Redesigning a minibinder for a Rhodobacterales DUF1330 protein

The starting design is a 70-residue helical minibinder that lies against a largely helical face of its target, a DUF1330 domain-containing protein from Rhodobacterales.

Target: MEDEFGQSFVNSPPFHRDGPKRGYWVISIRILDEARYFTYLEAAIDAIDSLGGRMVIRSPEVIVGVGTPKPRLVVVEFGSLADAQKAFEDIAQQTAMLLYEGIAEYDLAIVEGYDDFG

Starting design: SSAYVALYFLFVFLLVDYLYDPDVDEETKEALKEYYDELRSIFRSGAPEEEFEEVFQEFLELIKEIEEQQ

Here is the predicted structure of the unmutated complex.
Amino acid sequence: MEDEFGQSFVNSPPFHRDGPKRGYWVISIRILDEARYFTYLEAAIDAIDSLGGRMVIRSPEVIVGVGTPKPRLVVVEFGSLADAQKAFEDIAQQTAMLLYEGIAEYDLAIVEGYDDFG
Amino acid sequence: SSAYVALYFLFVFLLVDYLYDPDVDEETKEALKEYYDELRSIFRSGAPEEEFEEVFQEFLELIKEIEEQQ
């Protein structure tokens, strides 16, 4: 993405952070019981914060481009992929109970952030 | 810690079962909400797990009372 003068707006300072790439939970959700879900969500946010995560996308609704995605999307950011994996291990039993109780259905993927230099 | 997070979720699971139970009277639901506010505040502040456990034991006594009335 350079103009004919060789200038690049994506790379003026070093465009990559020191240290490891960030880790992420990408969560697609269908709510089955709204009242219970939002109370559990408050607890989940508190737990995520205590585990070093930060909710960076908390979509009230998903605008569908193509396909049939679940109607809600949440993305949580962690300091590294390893941090995201460890945090999931710490909370996984509790989140599985949401499915057991009929409160929500969800898919959770754990991924590493993309570095646009490389 | 994972143990502290597990304790917090145990509290919330118990709370939700009674808070949204139509057979629990409104005065009791108000007491449940007060425990929710207090225990959530303790957890969010980063206070030691022992502080949470002390209040959680009081909450469990309220749960026992509810079960005895039903």
């Amino acid at each position: 993405m350079e103009d004919e003068f060789g200038q690049s707006f994506v790379n003026s300072p070093p465009f990559h952070r020191d240290g490891p790439k960030r880790g992420y939970w990408v969560i697609s959700i269908r709510i089955l019981d709204e009242a219970r879900y939002f109370t559990y969500l408050e607890a989940a946010i508190d737990a995520i914060d205590s585990l070093g995560g930060r909710m960076v996308i908390r979509s009230p609704e998903v605008i569908v481009g193509v396909g049939t995605p679940k109607p809600r999307l949440v993305v949580v950011e962690f300091g590294s992929l390893a941090d995201a994996q460890k945090a999931f291990e710490d909370i996984a039993q509790q989140t599985a109970m949401l499915l057991y109780e009929g409160i929500a259905e969800y898919d959770l993927a754990i991924v590493e952030g993309y570095d646009d230099f490389g | 810690s994972s143990a502290y997070v597990a304790l917090y979720f145990l509290f919330v699971f118990l709370l939700v079962d009674y808070l949204y139970d139509p057979d629990v009277d409104e005065e009791t639901k108000e007491a449940l909400k007060e425990y929710y506010d207090e225990l959530r505040s303790i957890f969010r502040s980063g206070a030691p797990e022992e502080e949470f456990e002390e209040v959680f034991q009081e909450f469990l006594e309220l749960i026992k009372e509810i079960e005895e009335q039903q």

The binder's first helix lays Val5, Tyr8, Phe9, Val12, Phe13, Val16 and Tyr20 along the target helix running from Ala35 to Leu51. The two phenylalanines also reach a neighbouring target helix, at Ile91, Gln94 and Met97. From the binder's second helix, Tyr36, Arg40, Phe43 and Arg44 meet the side bearing the target's Glu42 and Asp46.

All structures here are predictions, and every binding outcome is computed from them rather than measured. Each candidate is built on the working design, meaning the best one so far, and compared with it.

1. F13M replaces a first-helix ring that rests on the target's Tyr40 and Met97. Predicted binding is essentially unchanged. Methionine touches the same two residues, so a flexible hydrophobic chain seems able to stand in for the ring here. The working design keeps Phe13.

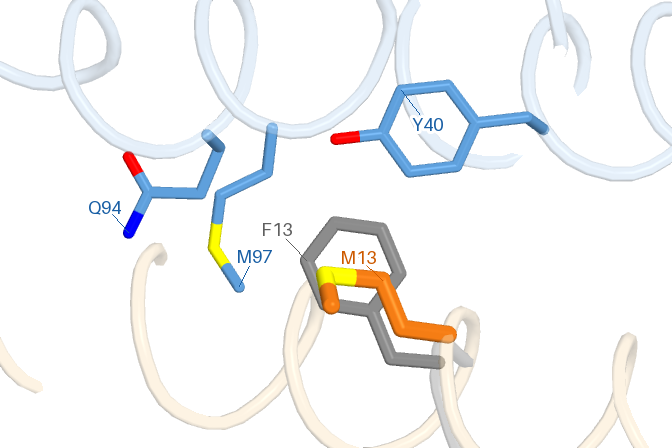
F13M beside the target's Tyr40, Gln94 and Met97, with the old side chain gray, the new one orange and target residues blue. Throughout, dashed lines are the polar contacts of just the one model drawn; the discussion ignores those that don't recur across predictions.

2. R40D reverses the charge of a second-helix arginine that forms salt bridges with the target's Glu42 and Asp46. Predicted affinity is much lower, and the candidate is dropped. No reliable bound arrangement emerges, so there are no new contacts to read. The likely trouble is that aspartate gives up both bridges and brings a negative charge toward two others.

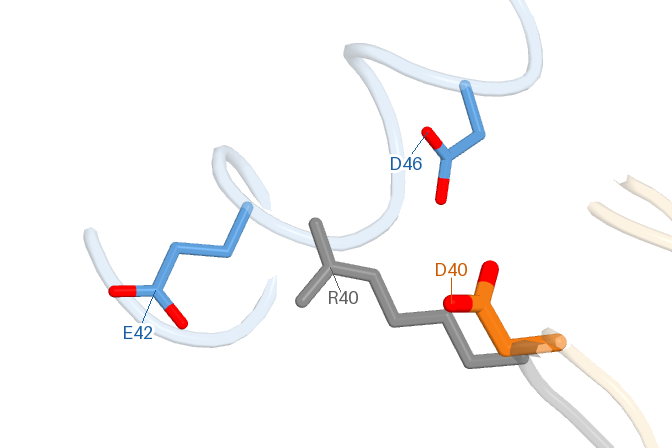
R40D with the target's Glu42 and Asp46.

3. V5P changes a valine near the start of the first helix, where it leans on the target's Leu51. This candidate is expected to be a weaker binder and is set aside. Proline keeps Leu51 and adds the target's Ala47, while binder Arg40 stops packing against Glu42. The contacts give no clear explanation, though proline lacks a backbone amide hydrogen and may disturb the helix.

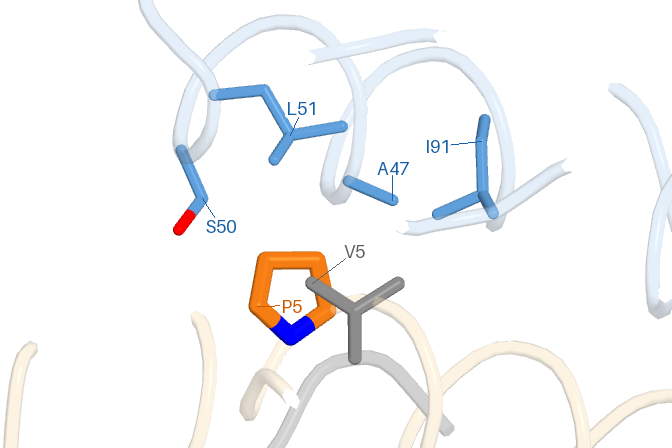
V5P near the target's Ala47, Ser50, Leu51 and Ile91.

4. F9L alters the residue that sits between the two target helices, touching Ala43, Ala44 and Ala47 on one and Ile91 and Gln94 on the other. Predicted binding is greatly improved, and this becomes the working design. Leucine keeps all those partners except Ala44. Binder Val5 now reaches the target's Ala47 and Phe13 reaches its Ile103, although Val12 and Val16 lose touch with its Tyr40. The ring was probably a little bulky for this hollow, and leucine may let the whole helix settle better.

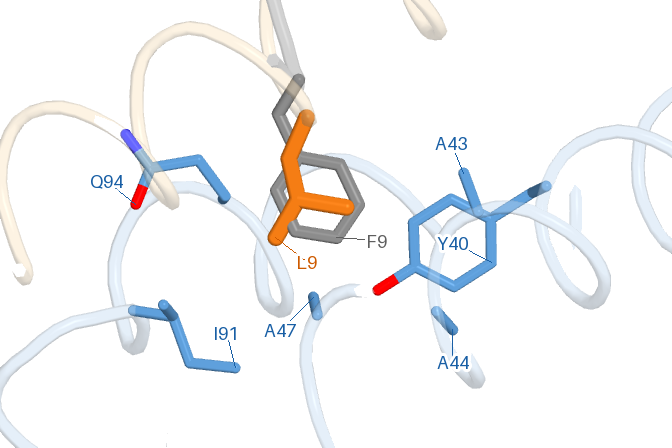
F9L among the target's Tyr40, Ala43, Ala44, Ala47, Ile91 and Gln94.

5. F13M is tried again, now alongside Leu9, where Phe13 contacts the target's Tyr40, Gln94, Met97, Leu98 and Ile103. Predicted affinity is higher, so Met13 is carried forward. Methionine retains every partner but Gln94, and its flexibility may suit this hydrophobic patch once the helix has resettled. Since the same replacement was neutral in candidate 1, its value appears to depend on what occupies position 9, one turn away.

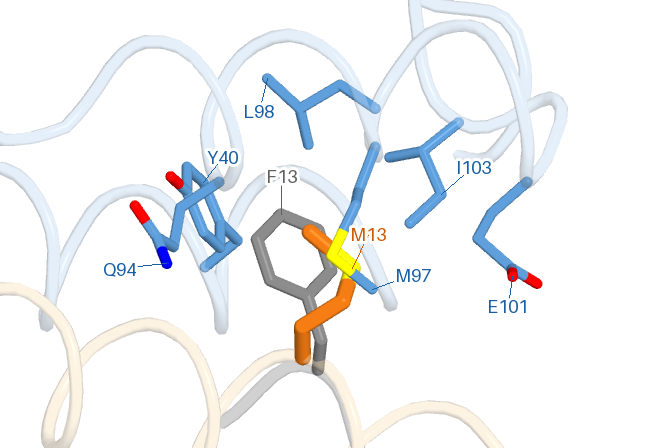
F13M with the target's Tyr40, Gln94, Met97, Leu98, Glu101 and Ile103.

6. L9M, F43A and R44K come together. In the working design, Leu9 touches the target's Ala43, Ala47, Ile91 and Gln94, with Tyr40 also in reach. Binder Phe43 lies on the target's Asp46 and Ser50, and Arg44 forms a salt bridge with Asp46. Predicted binding is sharply reduced, and none of the three is kept. The complex cannot be modelled with confidence. Losing a large ring while altering two other contact residues may simply be too much, but the blame cannot be divided from this candidate.

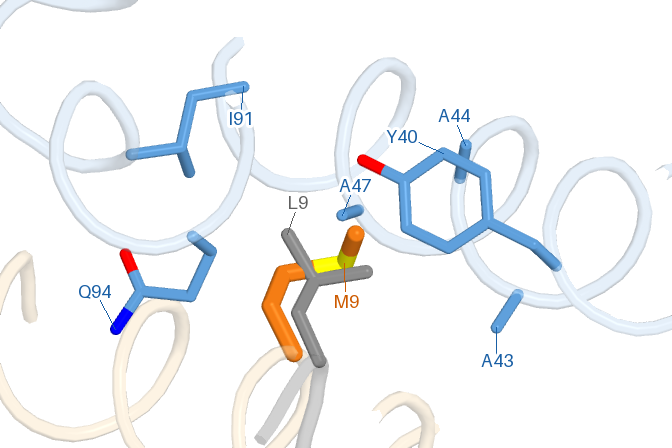
L9M with the target's Tyr40, Ala43, Ala44, Ala47, Ile91 and Gln94.

7. Y36N shortens a second-helix tyrosine that touches the target's Thr39 and hydrogen-bonds to its Glu42. Predicted affinity stays about level, and Tyr36 remains. Asparagine makes no lasting contact with the target, which suggests that the tyrosine's hydrogen bond contributes little. Exposed hydrogen bonds often gain little over bonding to water.

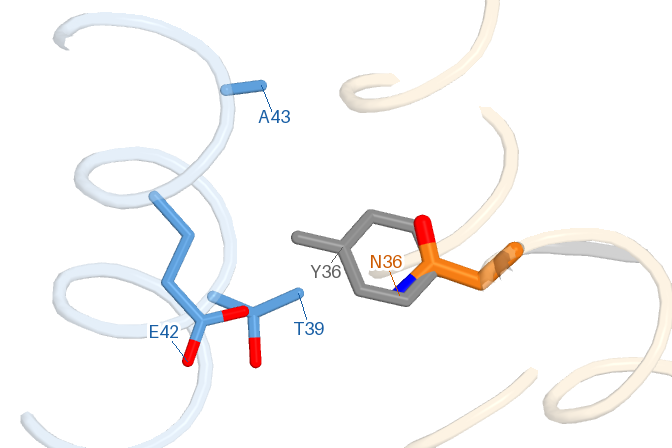
Y36N near the target's Thr39, Glu42 and Ala43.

8. V16I adds a carbon to a first-helix residue lying against the target's Arg36 and Thr39. Predicted binding is about the same, so the working design keeps valine. Isoleucine extends to the target's Tyr40, and binder Tyr20 gains a backbone hydrogen bond with Arg36. Meanwhile binder Leu9, Met13 and Tyr36 lose contact with the target's Tyr40, Ile103 and Thr39, respectively. The gains and losses plausibly cancel.

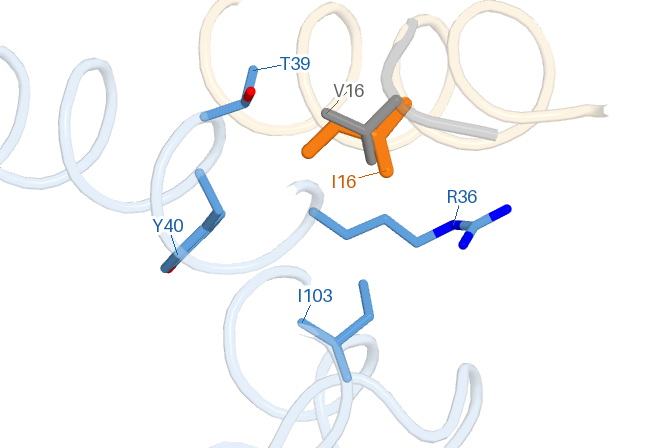
V16I with the target's Arg36, Thr39, Tyr40 and Ile103.

9. A6G, L9M and R40K are combined. Binder Ala6 only grazes the target's Asp90 and Gln94, Leu9 fills the hollow between the helices, and Arg40 bridges Glu42 and Asp46. The result is expected to be a weaker binder and is not adopted. Gly6 makes a backbone hydrogen bond with the target's Gln94. Met9 gains Ala44 but loses Tyr40 and Ile91. Lys40 bridges only Glu42, which binder Arg44 now also reaches. Altered packing, the lost bridge and glycine's low helix propensity could each contribute.

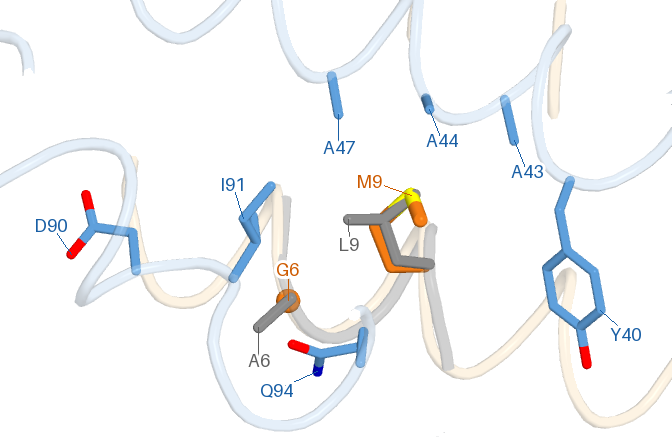
L9M and A6G with the target's Tyr40, Ala43, Ala44, Ala47, Asp90, Ile91 and Gln94.

10. L9M alone changes the leucine held by the target's Tyr40, Ala43, Ala47, Ile91 and Gln94. Predicted affinity is lower, and Leu9 stays. Methionine picks up Ala44 and lets go of Ile91, while binder Met13 loses the target's Ile103. An unbranched chain seems to match the hollow less well than leucine's forked tip. This replacement could account for the decline in candidate 9, but the steeper fall in candidate 6 suggests an added cost from F43A, R44K or both.

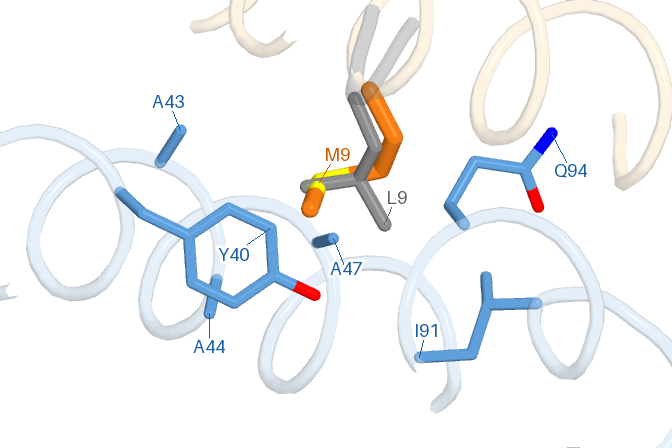
L9M among the target's Tyr40, Ala43, Ala44, Ala47, Ile91 and Gln94.

11. L9A trims that same leucine, which spans both target helices, to a methyl group. Predicted binding is greatly reduced, and the candidate is discarded. Alanine touches only the target's Gln94. Binder Val5 also loses the target's Ala47, and Met13 loses Tyr40 and Ile103. Leaving the hollow unfilled appears to loosen packing along the helix, so the benefit of F9L was probably about fit as well as reduced bulk.

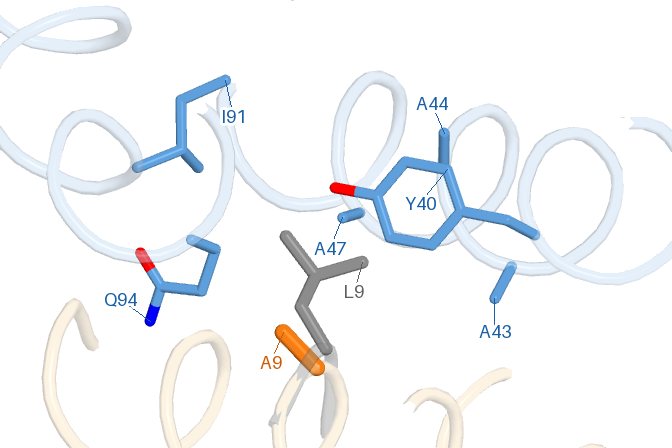
L9A with the target's Tyr40, Ala43, Ala44, Ala47, Ile91 and Gln94.

12. A6R puts a long, positive side chain where alanine just brushes the target's Asp90 and Gln94. There is no appreciable change in predicted affinity, so Ala6 is retained. Arginine lies against both residues and hydrogen-bonds to the backbone of Asp90, without forming a salt bridge. Those contacts may only just repay the cost of holding a flexible side chain still.

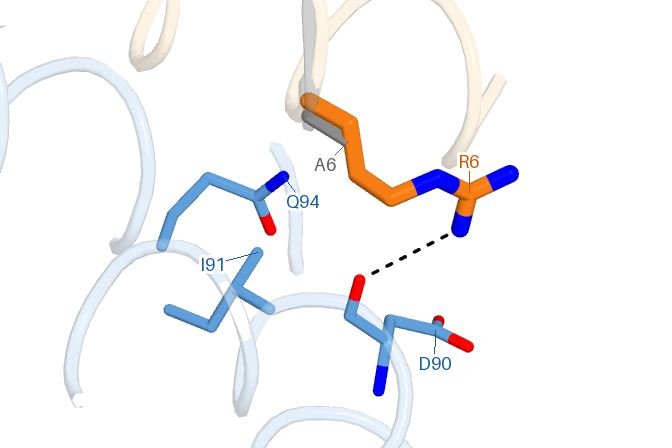
A6R beside the target's Asp90, Ile91 and Gln94.

13. R44E reverses the charge of the second-helix arginine that packs against the target's Asp46 and forms a salt bridge with it. This candidate is expected to be a much weaker binder, and Arg44 stays. Glutamate still lies against Asp46, putting two negative charges close together. Attraction has most likely turned into repulsion, echoing R40D at the same acidic patch.

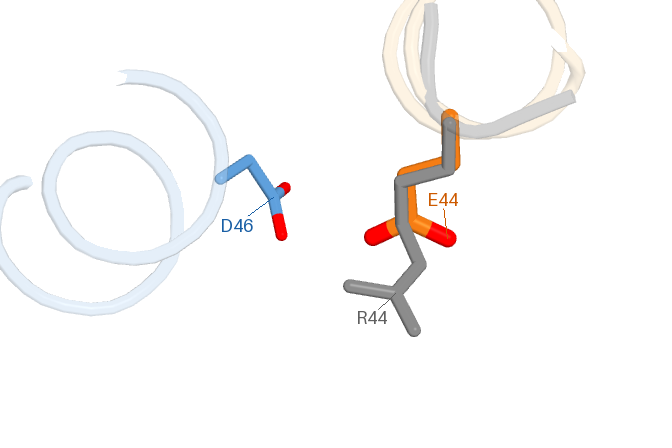
R44E next to the target's Asp46.

14. L9F, D17F and Y36I are made at once. Binder Leu9 occupies the hollow, Asp17 sits near the like-charged Glu101 of the target, and Tyr36 contacts its Thr39 and Glu42. Predicted affinity is far lower, and all three are left behind. Phe9 trades the target's Ala43 for Ala44, Phe17 hardly reaches Glu101, and Ile36 has no stable partner. Binder Val5 and Met13 lose the target's Ala47 and Ile103. Undoing F9L is the natural suspect, given candidate 4, but the other replacements may share the cost.

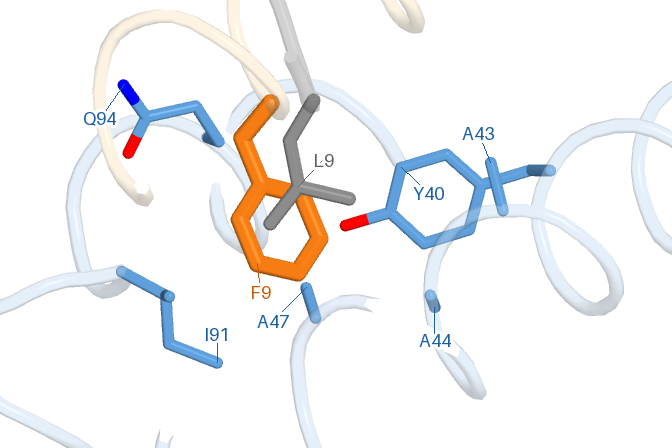
L9F with the target's Tyr40, Ala43, Ala44, Ala47, Ile91 and Gln94.

15. V5A, V16I and E49I form the next candidate. Binder Val5 touches the target's Ala47 and Leu51, Val16 touches its Arg36 and Thr39, and Glu49, in the third helix, has no consistent target contact. Predicted binding is improved, and all three enter the working design. Ala5 keeps only Leu51, while Ile49 stays clear of the interface. Ile16 adds the target's Tyr40, with the same surrounding shifts as in candidate 8, and binder Arg40 packs against Glu42 again. V16I alone was neutral, so the gain presumably involves the other replacements or the combination. The contacts do not settle which.

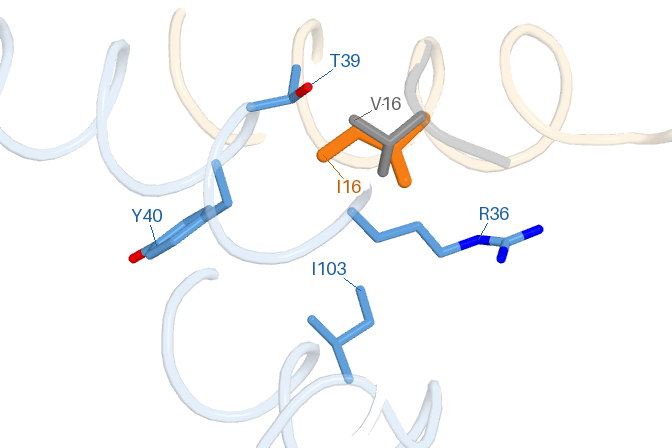
V16I near the target's Arg36, Thr39, Tyr40 and Ile103.

16. A47E adds a negative charge at the binder's own Ala47, a loop residue with no regular target contact. Predicted binding is effectively unchanged, and alanine is kept. Glutamate finds no partner either, so the charge is probably too far from the target to matter.

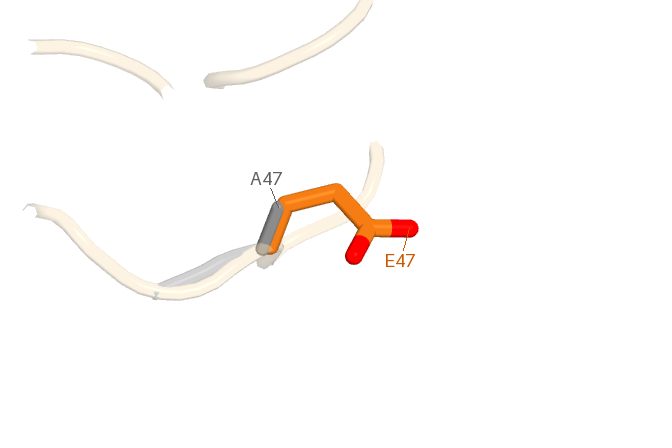
A47E, with no target residue close enough to be drawn.

The best design overall is candidate 15, which carries V5A, F9L, F13M, V16I and E49I. Its interface is modelled with confidence, and it is expected to be a much stronger binder than the starting design.

Final design: SSAYAALYLLFVMLLIDYLYDPDVDEETKEALKEYYDELRSIFRSGAPIEEFEEVFQEFLELIKEIEEQQ

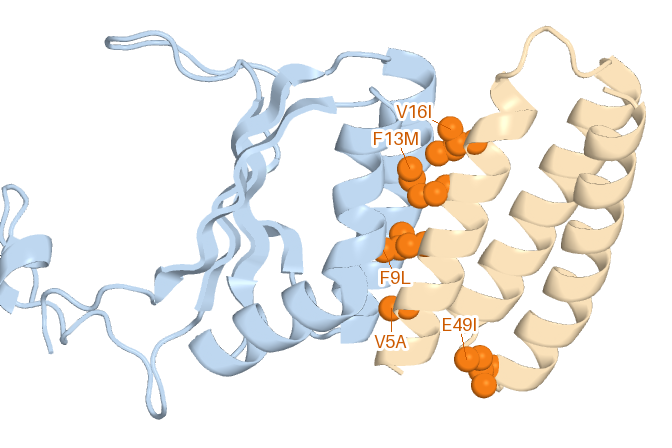
The whole final complex, with the target pale blue, the binder pale orange and the side chains that differ from the start as orange spheres.

For this target, the predictions favor a hydrophobic helix face flanked by positive charge. Binder position 9 wants a medium-sized, branched side chain between the target's Ala43, Ala47, Ile91 and Gln94: leucine does better than phenylalanine, methionine or alanine. With leucine in place, methionine is preferred at binder position 13, against the target's Tyr40, Met97 and Leu98. Binder position 16 accepts valine or isoleucine, and position 5 accommodates valine or, in the final combination, alanine. Binder Tyr8, Val12, Tyr20 and Phe43 complete the contact surface, though none was varied alone.

Opposite the target's Glu42 and Asp46, the predictions favor keeping arginine at binder positions 40 and 44, while positions 6, 36 and 47 tolerate the single replacements tried. The things to avoid are acidic side chains facing that acidic patch, proline at binder position 5, and leaving the hollow at position 9 either empty or crowded.